The surface to be covered on this target, a RelE/ParE family toxin from Parabacteroides, is mostly helical. It combines a nonpolar stretch of leucine, alanine, isoleucine and glycine with a polar region rich in lysine and arginine. The binder is an antibody Fv.

Target sequence: MNLIWHPLALDDLAQIIGYCRHNFGMQTAKRVRTKYRSDINLLKTQPYLGFVEPLLKDVGSLEYHSLIIDCTKVIYTIHPEYVYIHILWNCRRQPERLCSEIENRTFVSL

Starting Fv: VH: QVQLQQWGAGLLKPSETLSLTCGVYGEGMGGYTWSWVRQPPGKRLEWIGEILPGGITFYHPSLKSRVTISLDMSKNQFSLNLTSVTAADTAVYFCARSDLLEDRGFGPWGQGTLVTVSS VL: DIQMTQSPSFVSASVGDRVTITCRASQGIKNDLAWYQQKPGKAPKLVIYAASNLHSGVPSRFSGSGSGTEFTLTISSLQPEDFATYYCQHDYDTISFGQGTKLEIK

Computed backbone of the complex, before any changes:
Amino acid sequence: MNLIWHPLALDDLAQIIGYCRHNFGMQTAKRVRTKYRSDINLLKTQPYLGFVEPLLKDVGSLEYHSLIIDCTKVIYTIHPEYVYIHILWNCRRQPERLCSEIENRTFVSL
Amino acid sequence: QVQLQQWGAGLLKPSETLSLTCGVYGEGMGGYTWSWVRQPPGKRLEWIGEILPGGITFYHPSLKSRVTISLDMSKNQFSLNLTSVTAADTAVYFCARSDLLEDRGFGPWGQGTLVTVSS
Amino acid sequence: DIQMTQSPSFVSASVGDRVTITCRASQGIKNDLAWYQQKPGKAPKLVIYAASNLHSGVPSRFSGSGSGTEFTLTISSLQPEDFATYYCQHDYDTISFGQGTKLEIK
Repeated sequence: MNLIWHPLALDDLAQIIGYCRHNFGMQTAKRVRTKYRSDINLLKTQPYLGFVEPLLKDVGSLEYHSLIIDCTKVIYTIHPEYVYIHILWNCRRQPERLCSEIENRTFVSL
Repeated sequence: QVQLQQWGAGLLKPSETLSLTCGVYGEGMGGYTWSWVRQPPGKRLEWIGEILPGGITFYHPSLKSRVTISLDMSKNQFSLNLTSVTAADTAVYFCARSDLLEDRGFGPWGQGTLVTVSS
Repeated sequence: DIQMTQSPSFVSASVGDRVTITCRASQGIKNDLAWYQQKPGKAPKLVIYAASNLHSGVPSRFSGSGSGTEFTLTISSLQPEDFATYYCQHDYDTISFGQGTKLEIK
């Protein structure tokens, strides 16, 4: 399967890497980038690796899955020919805000 | 594919502020780092700084006190301000993209803008 | 700061020659090194990234090698369009460039 990223999910990843670079330096940021890329790429062949996200079960018609990497939830959906990455969500944020953030992000089925 | 085009004033007096803008065409700015690099005449390339779409900036320590890089996602643009210029700031200034996810160096680049600070 | 020193500063060579340019870092930088080609009045073009990977669209006569503190860019058979200045660049902790190597045709 291919991975397709919501544009704001790419920004979410950039913010995670940028935070790491700012607080811990370039080499830590490069290691974190490698870890996220490796773990998310597993979804190409193992799309059910994450769990069904209970916080999003009543949001729209999509079944949202969650893959946890460190303190981040990678929120994604599984489609016939692709996996769609919606948001990278900091687990320390208020959980109730996740629903509104998903609803504010435009998804276009391919 | 993606193209960078830059503009701004090319002739400055000492103590003025250098201001350049780079427009990004063909793709969105998400997931990339956006950089300014300069080259004094006949000398090596010097990295100035960069900005991520979330607004996090990184600056070369020697320029940090004078440099501001800004991002406008709605216009697909980013900019460079360098305050209190001197003749030492005379250079060709380039904007460039860096691939945040793949670590593939700088590219594409803007066309370059010669900025001359008169003595 | 990590100092990037290129050698030689100038290469005078003929079409068809094998050319090797070196870049030395003042401390280990793993493979966090790129090579750029720049022609007068133009922006740099990426040639090699991560020390040894050829950038898309770059001719296969270009190759990169090395890790740690010593790196090389090799052009196996010099062509007229390869006449340029070449820069190495690291992004190990900060971002900086070598002083350049000017490649001239005899």

Nothing here is measured in a lab: every structure and every outcome is computed. Numbering runs sequentially along each chain and follows no antibody scheme. Binder residues are labelled VH or VL, and unlabelled residues are the target's. Each mutant is compared with the parent, meaning the best design up to that point.

At the outset, CDR-H2 covers Ala14, Gly18, Arg21 and His22. CDR-H3 reaches from Leu13 and Ile17 to the basic residues Lys30, Arg33 and Arg37, while the VL loops gather around Gln27 and Lys30.

We begin with VH D103E and VL D91Y. Both aspartates form salt bridges with Lys30, and VH Asp103 also pairs with Arg33. Given these swaps, the mutant is expected to roughly equal the parent in binding. The Fv moves somewhat, VH Glu103 keeps both bridges, and VL Tyr91 makes a backbone hydrogen bond with Lys30. Added CDR-H2 contacts at Ala14 and Gln15 may offset the lost charge.

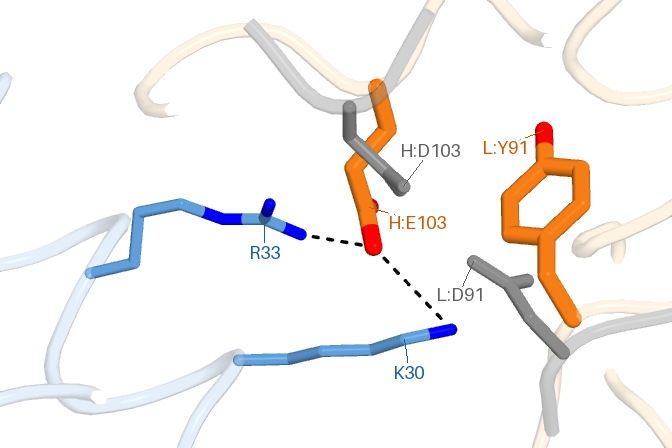
VH D103E and VL D91Y beside Lys30 and Arg33, with old side chains in gray, new ones in orange and target residues in blue. The close-ups each come from a single predicted structure, whose polar contacts are dashed; the description keeps to bonds found in a majority of the models.

Next, VH D103V is paired with VL D32S. VH Asp103 bridges to Lys30 and Arg33, while VL Asp32 bridges to Lys30 and hydrogen-bonds to Gln27. Predicted binding drops sharply, and the Fv cannot be placed reliably. Removing two acids from a basic patch is a plausible cause.

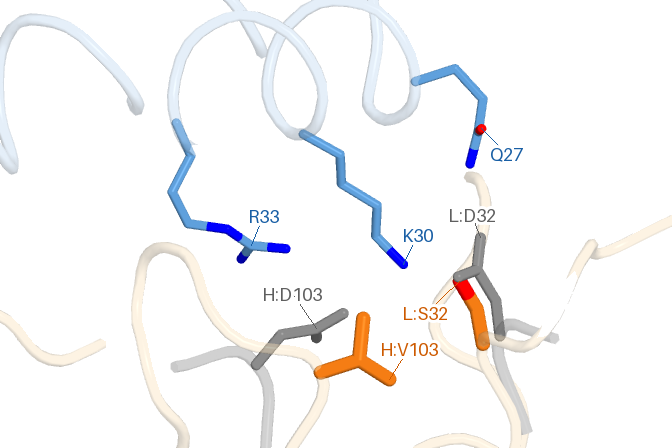
VH D103V and VL D32S, overlaid on the parent's pose, with Gln27, Lys30 and Arg33.

VH D103F with VL D91E again replaces two salt-bridge partners of Lys30. The computed effect on binding is negative. In a shifted complex, VH Phe103 lies against Arg33, and VL Glu91 touches Met26 and Lys30, with a backbone hydrogen bond to the latter. Neither forms a salt bridge, so keeping an acid seems not to guarantee keeping its pairing.

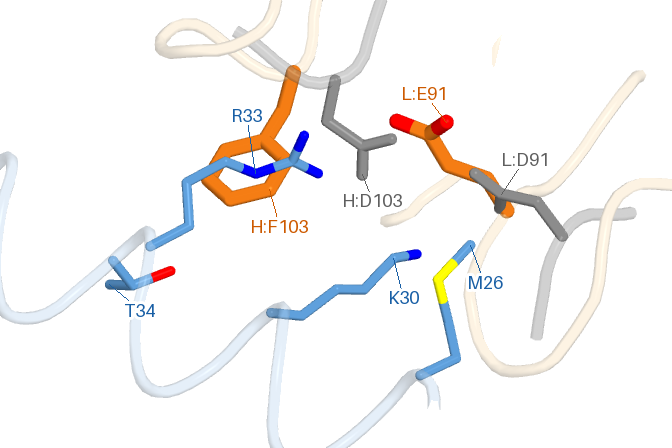
VH D103F and VL D91E with Met26, Lys30, Arg33 and Thr34.

Now take VH L100G and VL Y92F. VH Leu100 rests on Ile17 and has a backbone hydrogen bond with Arg33, and VL Tyr92 both covers Gln27 and bonds to it through the backbone. One would expect this mutant to bind more weakly than the parent. The Fv moves, VH Gly100 only grazes its former partners, and VL Phe92 stays on Gln27 without the bond. Lost nonpolar packing and the lost bonds could both contribute.

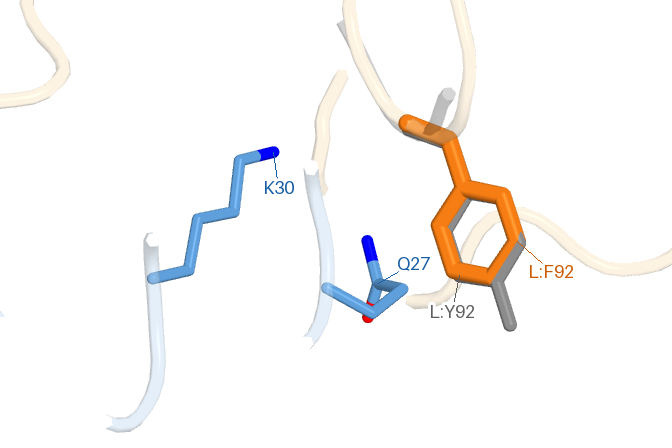
VL Y92F beside Gln27 and Lys30.

VH E50L and VL D93F replace an acid paired with Arg21 and another that only brushes Met26. If tested, this mutant is predicted to come out far behind the parent. No dependable arrangement emerges. Leaving Arg21 without its partner is the likelier cause, though the new phenylalanine may share the blame.

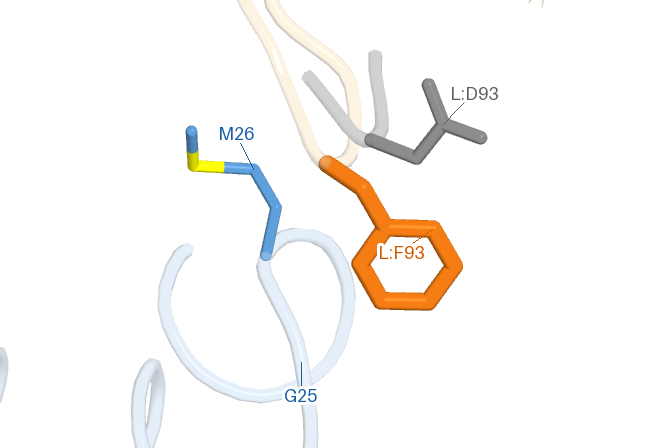
VL D93F, overlaid on the parent's pose, with Gly25 and Met26.

VH D99P/L101M alters CDR-H3, where VH Asp99 has no lasting target contact and VH Leu101 touches Leu13. The mutant is expected to surpass the parent in binding, and both swaps are carried forward. The Fv resettles, VH Met101 spans Leu13 and Arg37, and CDR-H2 gains contact with Ala14 and Gln15. VH Pro99 stays off the target but may stiffen the loop. The two contributions cannot be separated here.

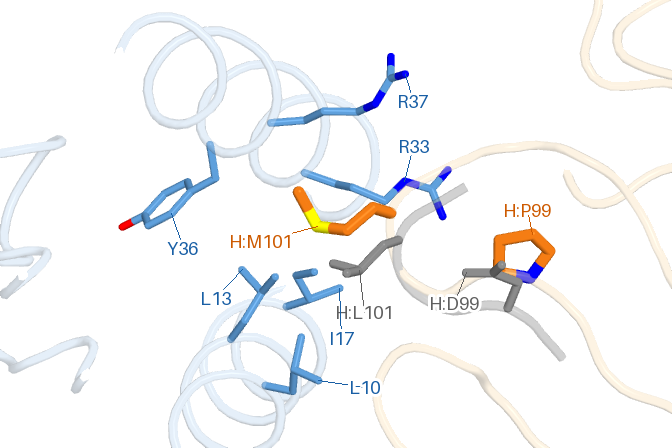
VH D99P/L101M near Leu10, Leu13, Ile17, Arg33, Tyr36 and Arg37.

VH G31S adds a side chain to a CDR-H1 glycine at the edge of Leu10. Binding drops in the prediction. VH Ser31 makes the same faint contact, so the contacts do not explain the loss. Perhaps the loop needs the backbone freedom of glycine.

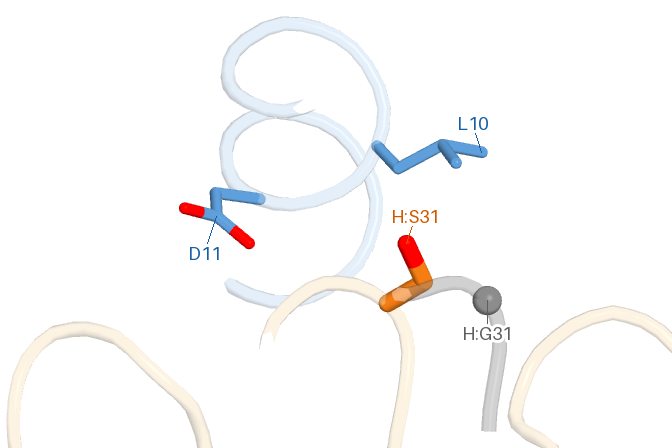
VH G31S beside Leu10 and Asp11.

Consider VH I56L with VL D93E. VH Ile56 lies on Gln15 and Gly18, and VL Asp93 skims Met26. The predicted effect is negative. VH Leu56 leaves its site and merely brushes Tyr19, VL Glu93 brushes Arg21, and neighbouring residues lose contact with Leu13 and Ala14. Isoleucine's branching may suit this shallow spot better, although the swap is not tested alone.

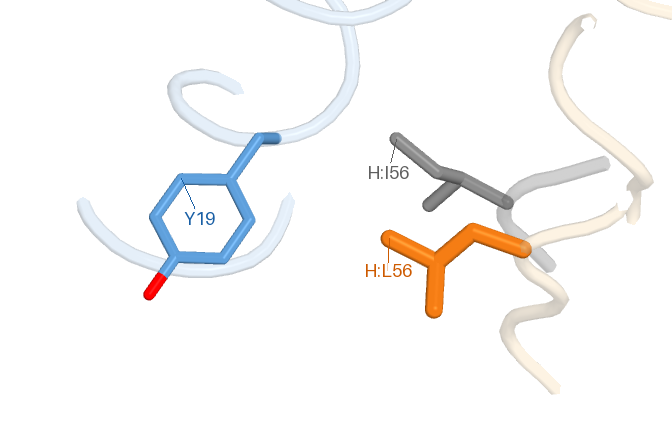
VH I56L near Tyr19, with the parent laid onto the mutant's pose.

In VH G30S/E102Y, both old residues make only glancing contact in the current parent, VH Gly30 with Leu10 and VH Glu102 with Arg33 and Arg37. One would expect this mutant to bind more tightly, and it becomes the parent. VH Ser30 meets Pro7, and VH Tyr102 lies against Arg37. VH Met101 adds Ala14 and Ile17, though some nearby packing is lost. Firmer contact at both ends of the site probably explains the gain.

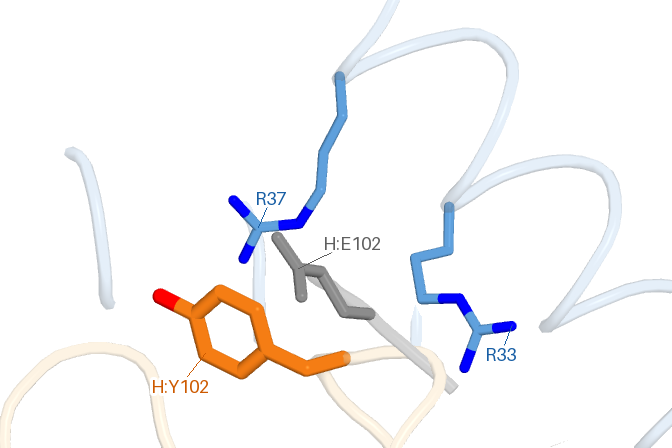
VH E102Y beside Arg33 and Arg37.

VH P53R changes a CDR-H2 proline that sits against Asp11 and Ala14. The prediction puts it far behind the parent. VH Arg53 does form a salt bridge with Asp11, but the Ala14 contact goes, as does that of VH Tyr102 with Arg37. The new charge pair apparently cannot make up for a compact residue that may also shape the loop.

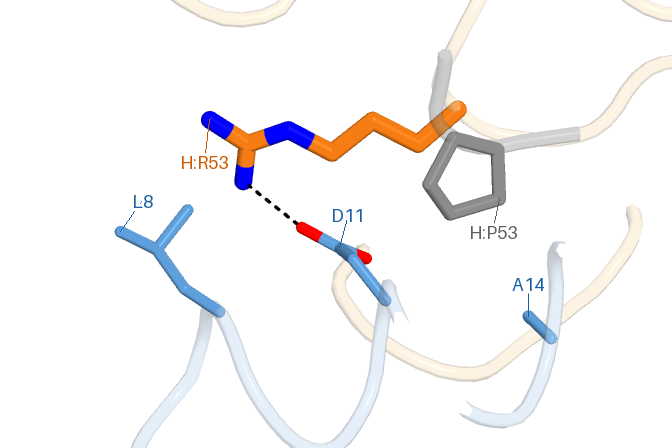
VH P53R with Leu8, Asp11 and Ala14.

VH S30R/Y102D replaces the residues touching Pro7 and Arg37. This mutant is expected to bind about as well as the parent. VH Arg30 spreads over Pro7 and Leu10, bonds to the Pro7 backbone and bridges to Asp11, while VH Asp102 hardly reaches Arg33 or Arg37. A gain at one end may cancel a loss at the other.

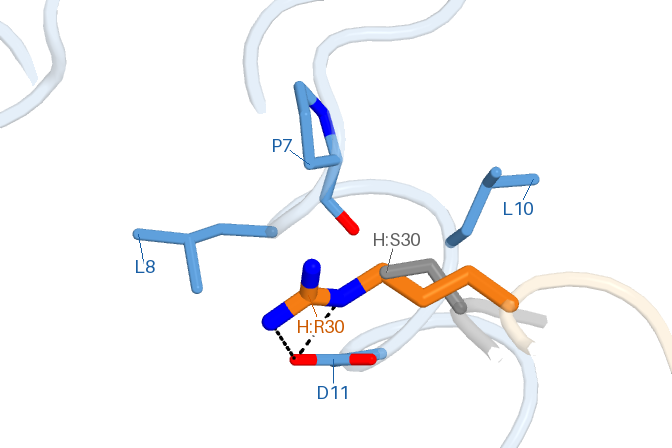
VH S30R with Pro7, Leu8, Leu10 and Asp11.

In CDR-L3, VL Y92H/I95W changes the tyrosine on Gln27 and an isoleucine that grazes Arg21. Modelled binding falls steeply. The Fv adopts a different orientation, with VL His92 loosely near Thr34 and Arg37 and VL Trp95 near Arg33. Either losing the Gln27 contact or adding tryptophan's bulk could dislodge it.

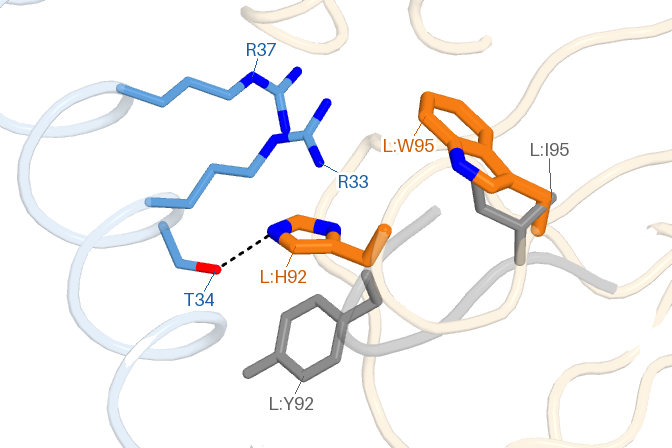
VL Y92H/I95W with Arg33, Thr34 and Arg37, the parent laid onto the mutant's pose.

Next come VH S30T and VL D91Q. VH Ser30 touches Pro7, and VL Asp91 holds Lys30 by a salt bridge and a backbone hydrogen bond. The computed effect is strongly negative. VH Thr30 only skims Asp11, VL Gln91 loses hold of the target, and the displaced Fv gives up contacts with Ile17 and His22. The earlier tyrosine at VL 91 kept a bond to Lys30, so lost charge alone is an incomplete explanation.

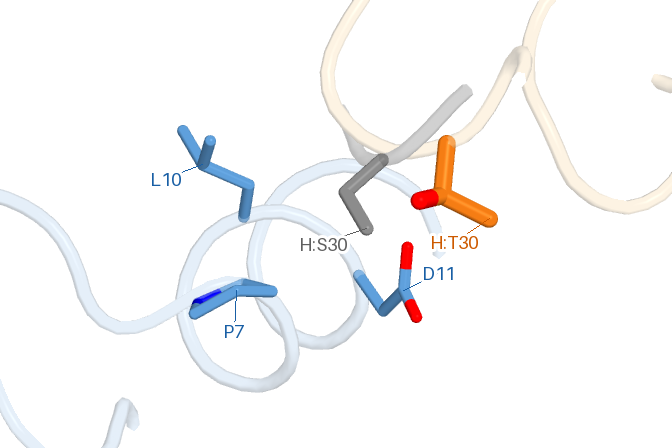
VH S30T near Pro7, Leu10 and Asp11.

For VH L52M/D103T, the parent has VH Leu52 loosely over Ala14 and Gly18 and VH Asp103 bridged to Arg33. One would expect binding to be about as tight as the parent's. VH Met52 settles onto Ala14 and Gly18, and VH Thr103 touches Arg33 without a bridge. The acid at VH 103 is thus dispensable in this setting, possibly because the added packing compensates.

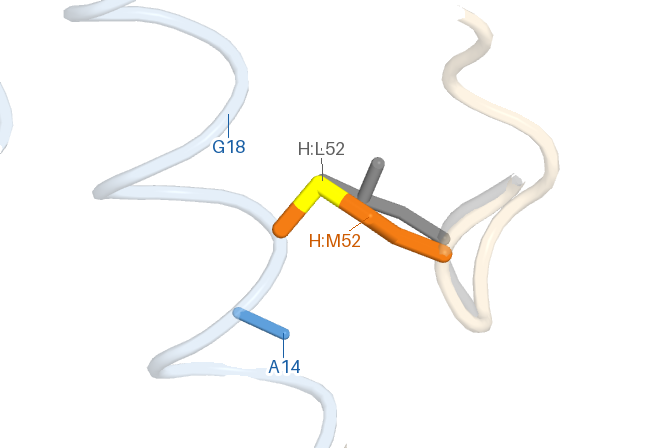
VH L52M beside Ala14 and Gly18.

VH M101L with VL D93N changes a methionine that covers Leu13, Ala14 and Ile17, with a backbone bond to Arg37, and the aspartate skimming Met26. The mutant is predicted to come out about level with the parent. VH Leu101 finds another berth among Ile17, Met26, Ala29, Lys30 and Arg33, while VL Asn93 stays marginal. Either nonpolar side chain seems workable at VH 101.

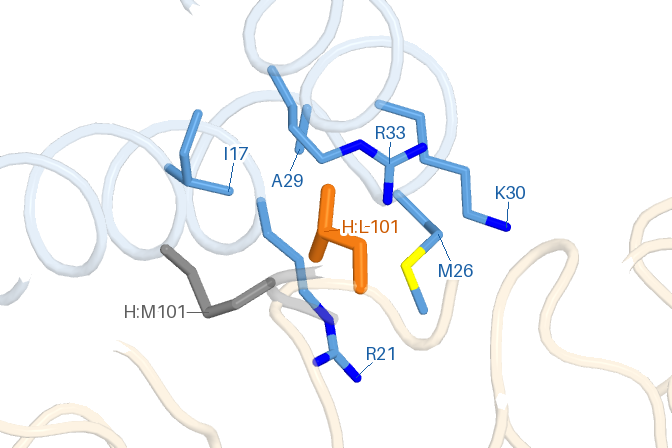
VH M101L with Ile17, Arg21, Met26, Ala29, Lys30 and Arg33, the parent laid onto the mutant's pose.

VH S30I and VL K30L replace the serine on Pro7 and a lysine that hydrogen-bonds to Gln27, close to the like-charged Arg31. This mutant is expected to fall short of the parent. VH Ile30 moves over to Leu8 and Asp11, VL Leu30 cannot make the side-chain bond, and the VH Asp103 bridge to Arg33 disappears. Those losses appear to outweigh any relief of repulsion.

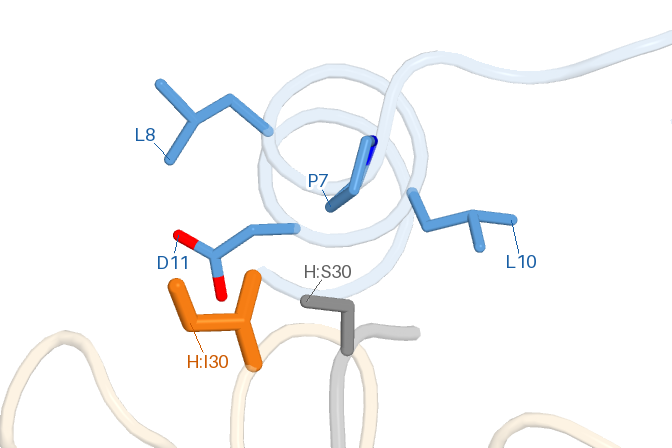
VH S30I with Pro7, Leu8, Leu10 and Asp11.

VH T33I changes a CDR-H1 threonine that has no consistent contact with the target. Predicted binding rises, and the swap is kept. VH Ile33 also stays off the target. Elsewhere, VH Ser30 bonds to the Pro7 backbone, VH Leu52 regains Ala14 and VH Ile56 regains Gln15, while some other contacts fade. The benefit is probably indirect, through support of the neighbouring loops.

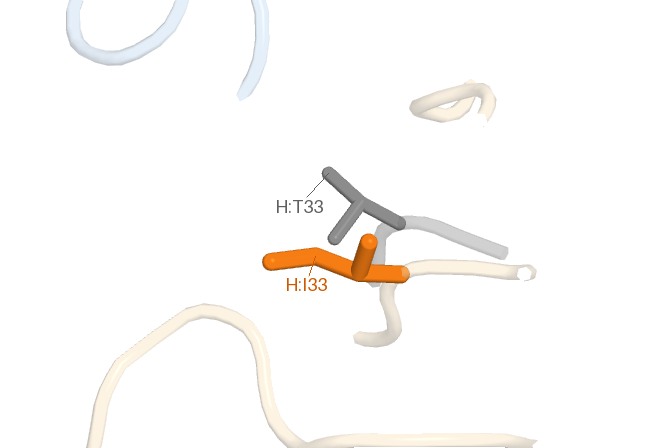
VH T33I, with no target residue close enough to be drawn.

VH D103K and VL Y92L replace an acid now paired with Lys30 and the tyrosine on Gln27. The predicted effect is severely negative, and no trustworthy complex forms. A lysine facing Lys30 and Arg33 should be repelled, and the loss of the aromatic ring may add to the damage.

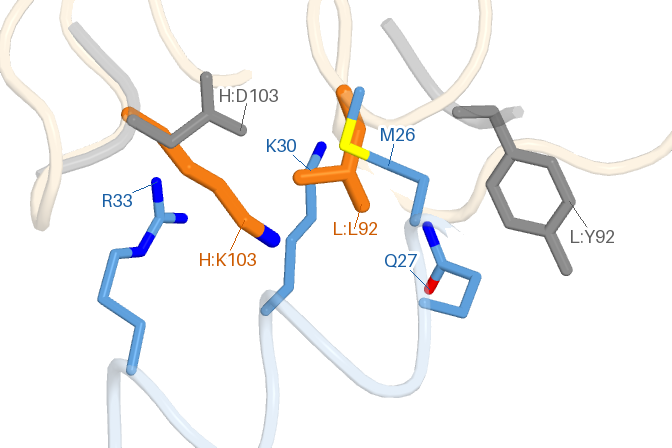
VH D103K and VL Y92L, overlaid on the parent's pose, with Met26, Gln27, Lys30 and Arg33.

The best design overall carries VH G30S/T33I/D99P/L101M/E102Y with VL unchanged. It is predicted to bind far better than the starting Fv, and its interface is modelled with confidence.

Final Fv: VH: QVQLQQWGAGLLKPSETLSLTCGVYGEGMSGYIWSWVRQPPGKRLEWIGEILPGGITFYHPSLKSRVTISLDMSKNQFSLNLTSVTAADTAVYFCARSPLMYDRGFGPWGQGTLVTVSS VL: DIQMTQSPSFVSASVGDRVTITCRASQGIKNDLAWYQQKPGKAPKLVIYAASNLHSGVPSRFSGSGSGTEFTLTISSLQPEDFATYYCQHDYDTISFGQGTKLEIK

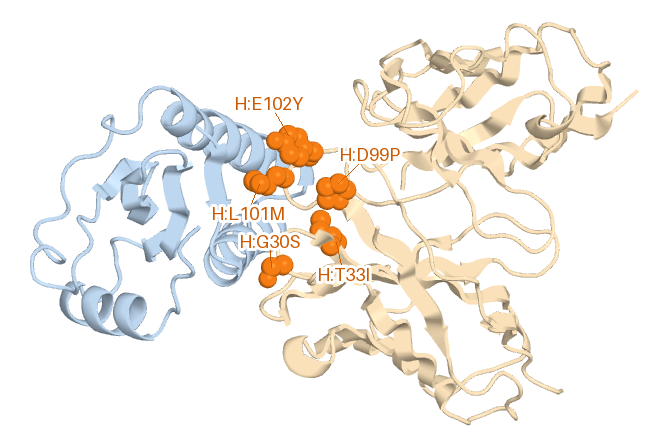
The final complex, with the target in pale blue, the Fv in pale orange and side chains that differ from the start as orange spheres.

The predictions favor nonpolar cover from Trp5 to Gly18, supplied by VH Leu100 and Met101 and by VH Leu52, Pro53 and Ile56. VH Phe58 extends that cover to Arg21 and His22. At the edges, they favor VH Ser30 against Pro7 and Asp11 and VH Tyr102 against Arg37, although arginine and aspartate together do about as well. Behind the contact surface, they favor isoleucine at VH 33, and proline at VH 99 accompanies a gain.

On the polar side, the favored arrangement has VH Glu50 facing Arg21 and has VL Asp32, VL Asp91 and VH Asp103 around Lys30, with some latitude at the last two. Gln27 takes hydrogen bonds from VL Lys30, Asp32 and Tyr92.

The predictions argue most directly against serine at VH 31 and arginine at VH 53. Paired swaps also warn against stripping several acids from around Lys30, placing a positive charge at VH 103, putting threonine or isoleucine at VH 30, and giving up VH Glu50, VH Leu100 or VL Tyr92.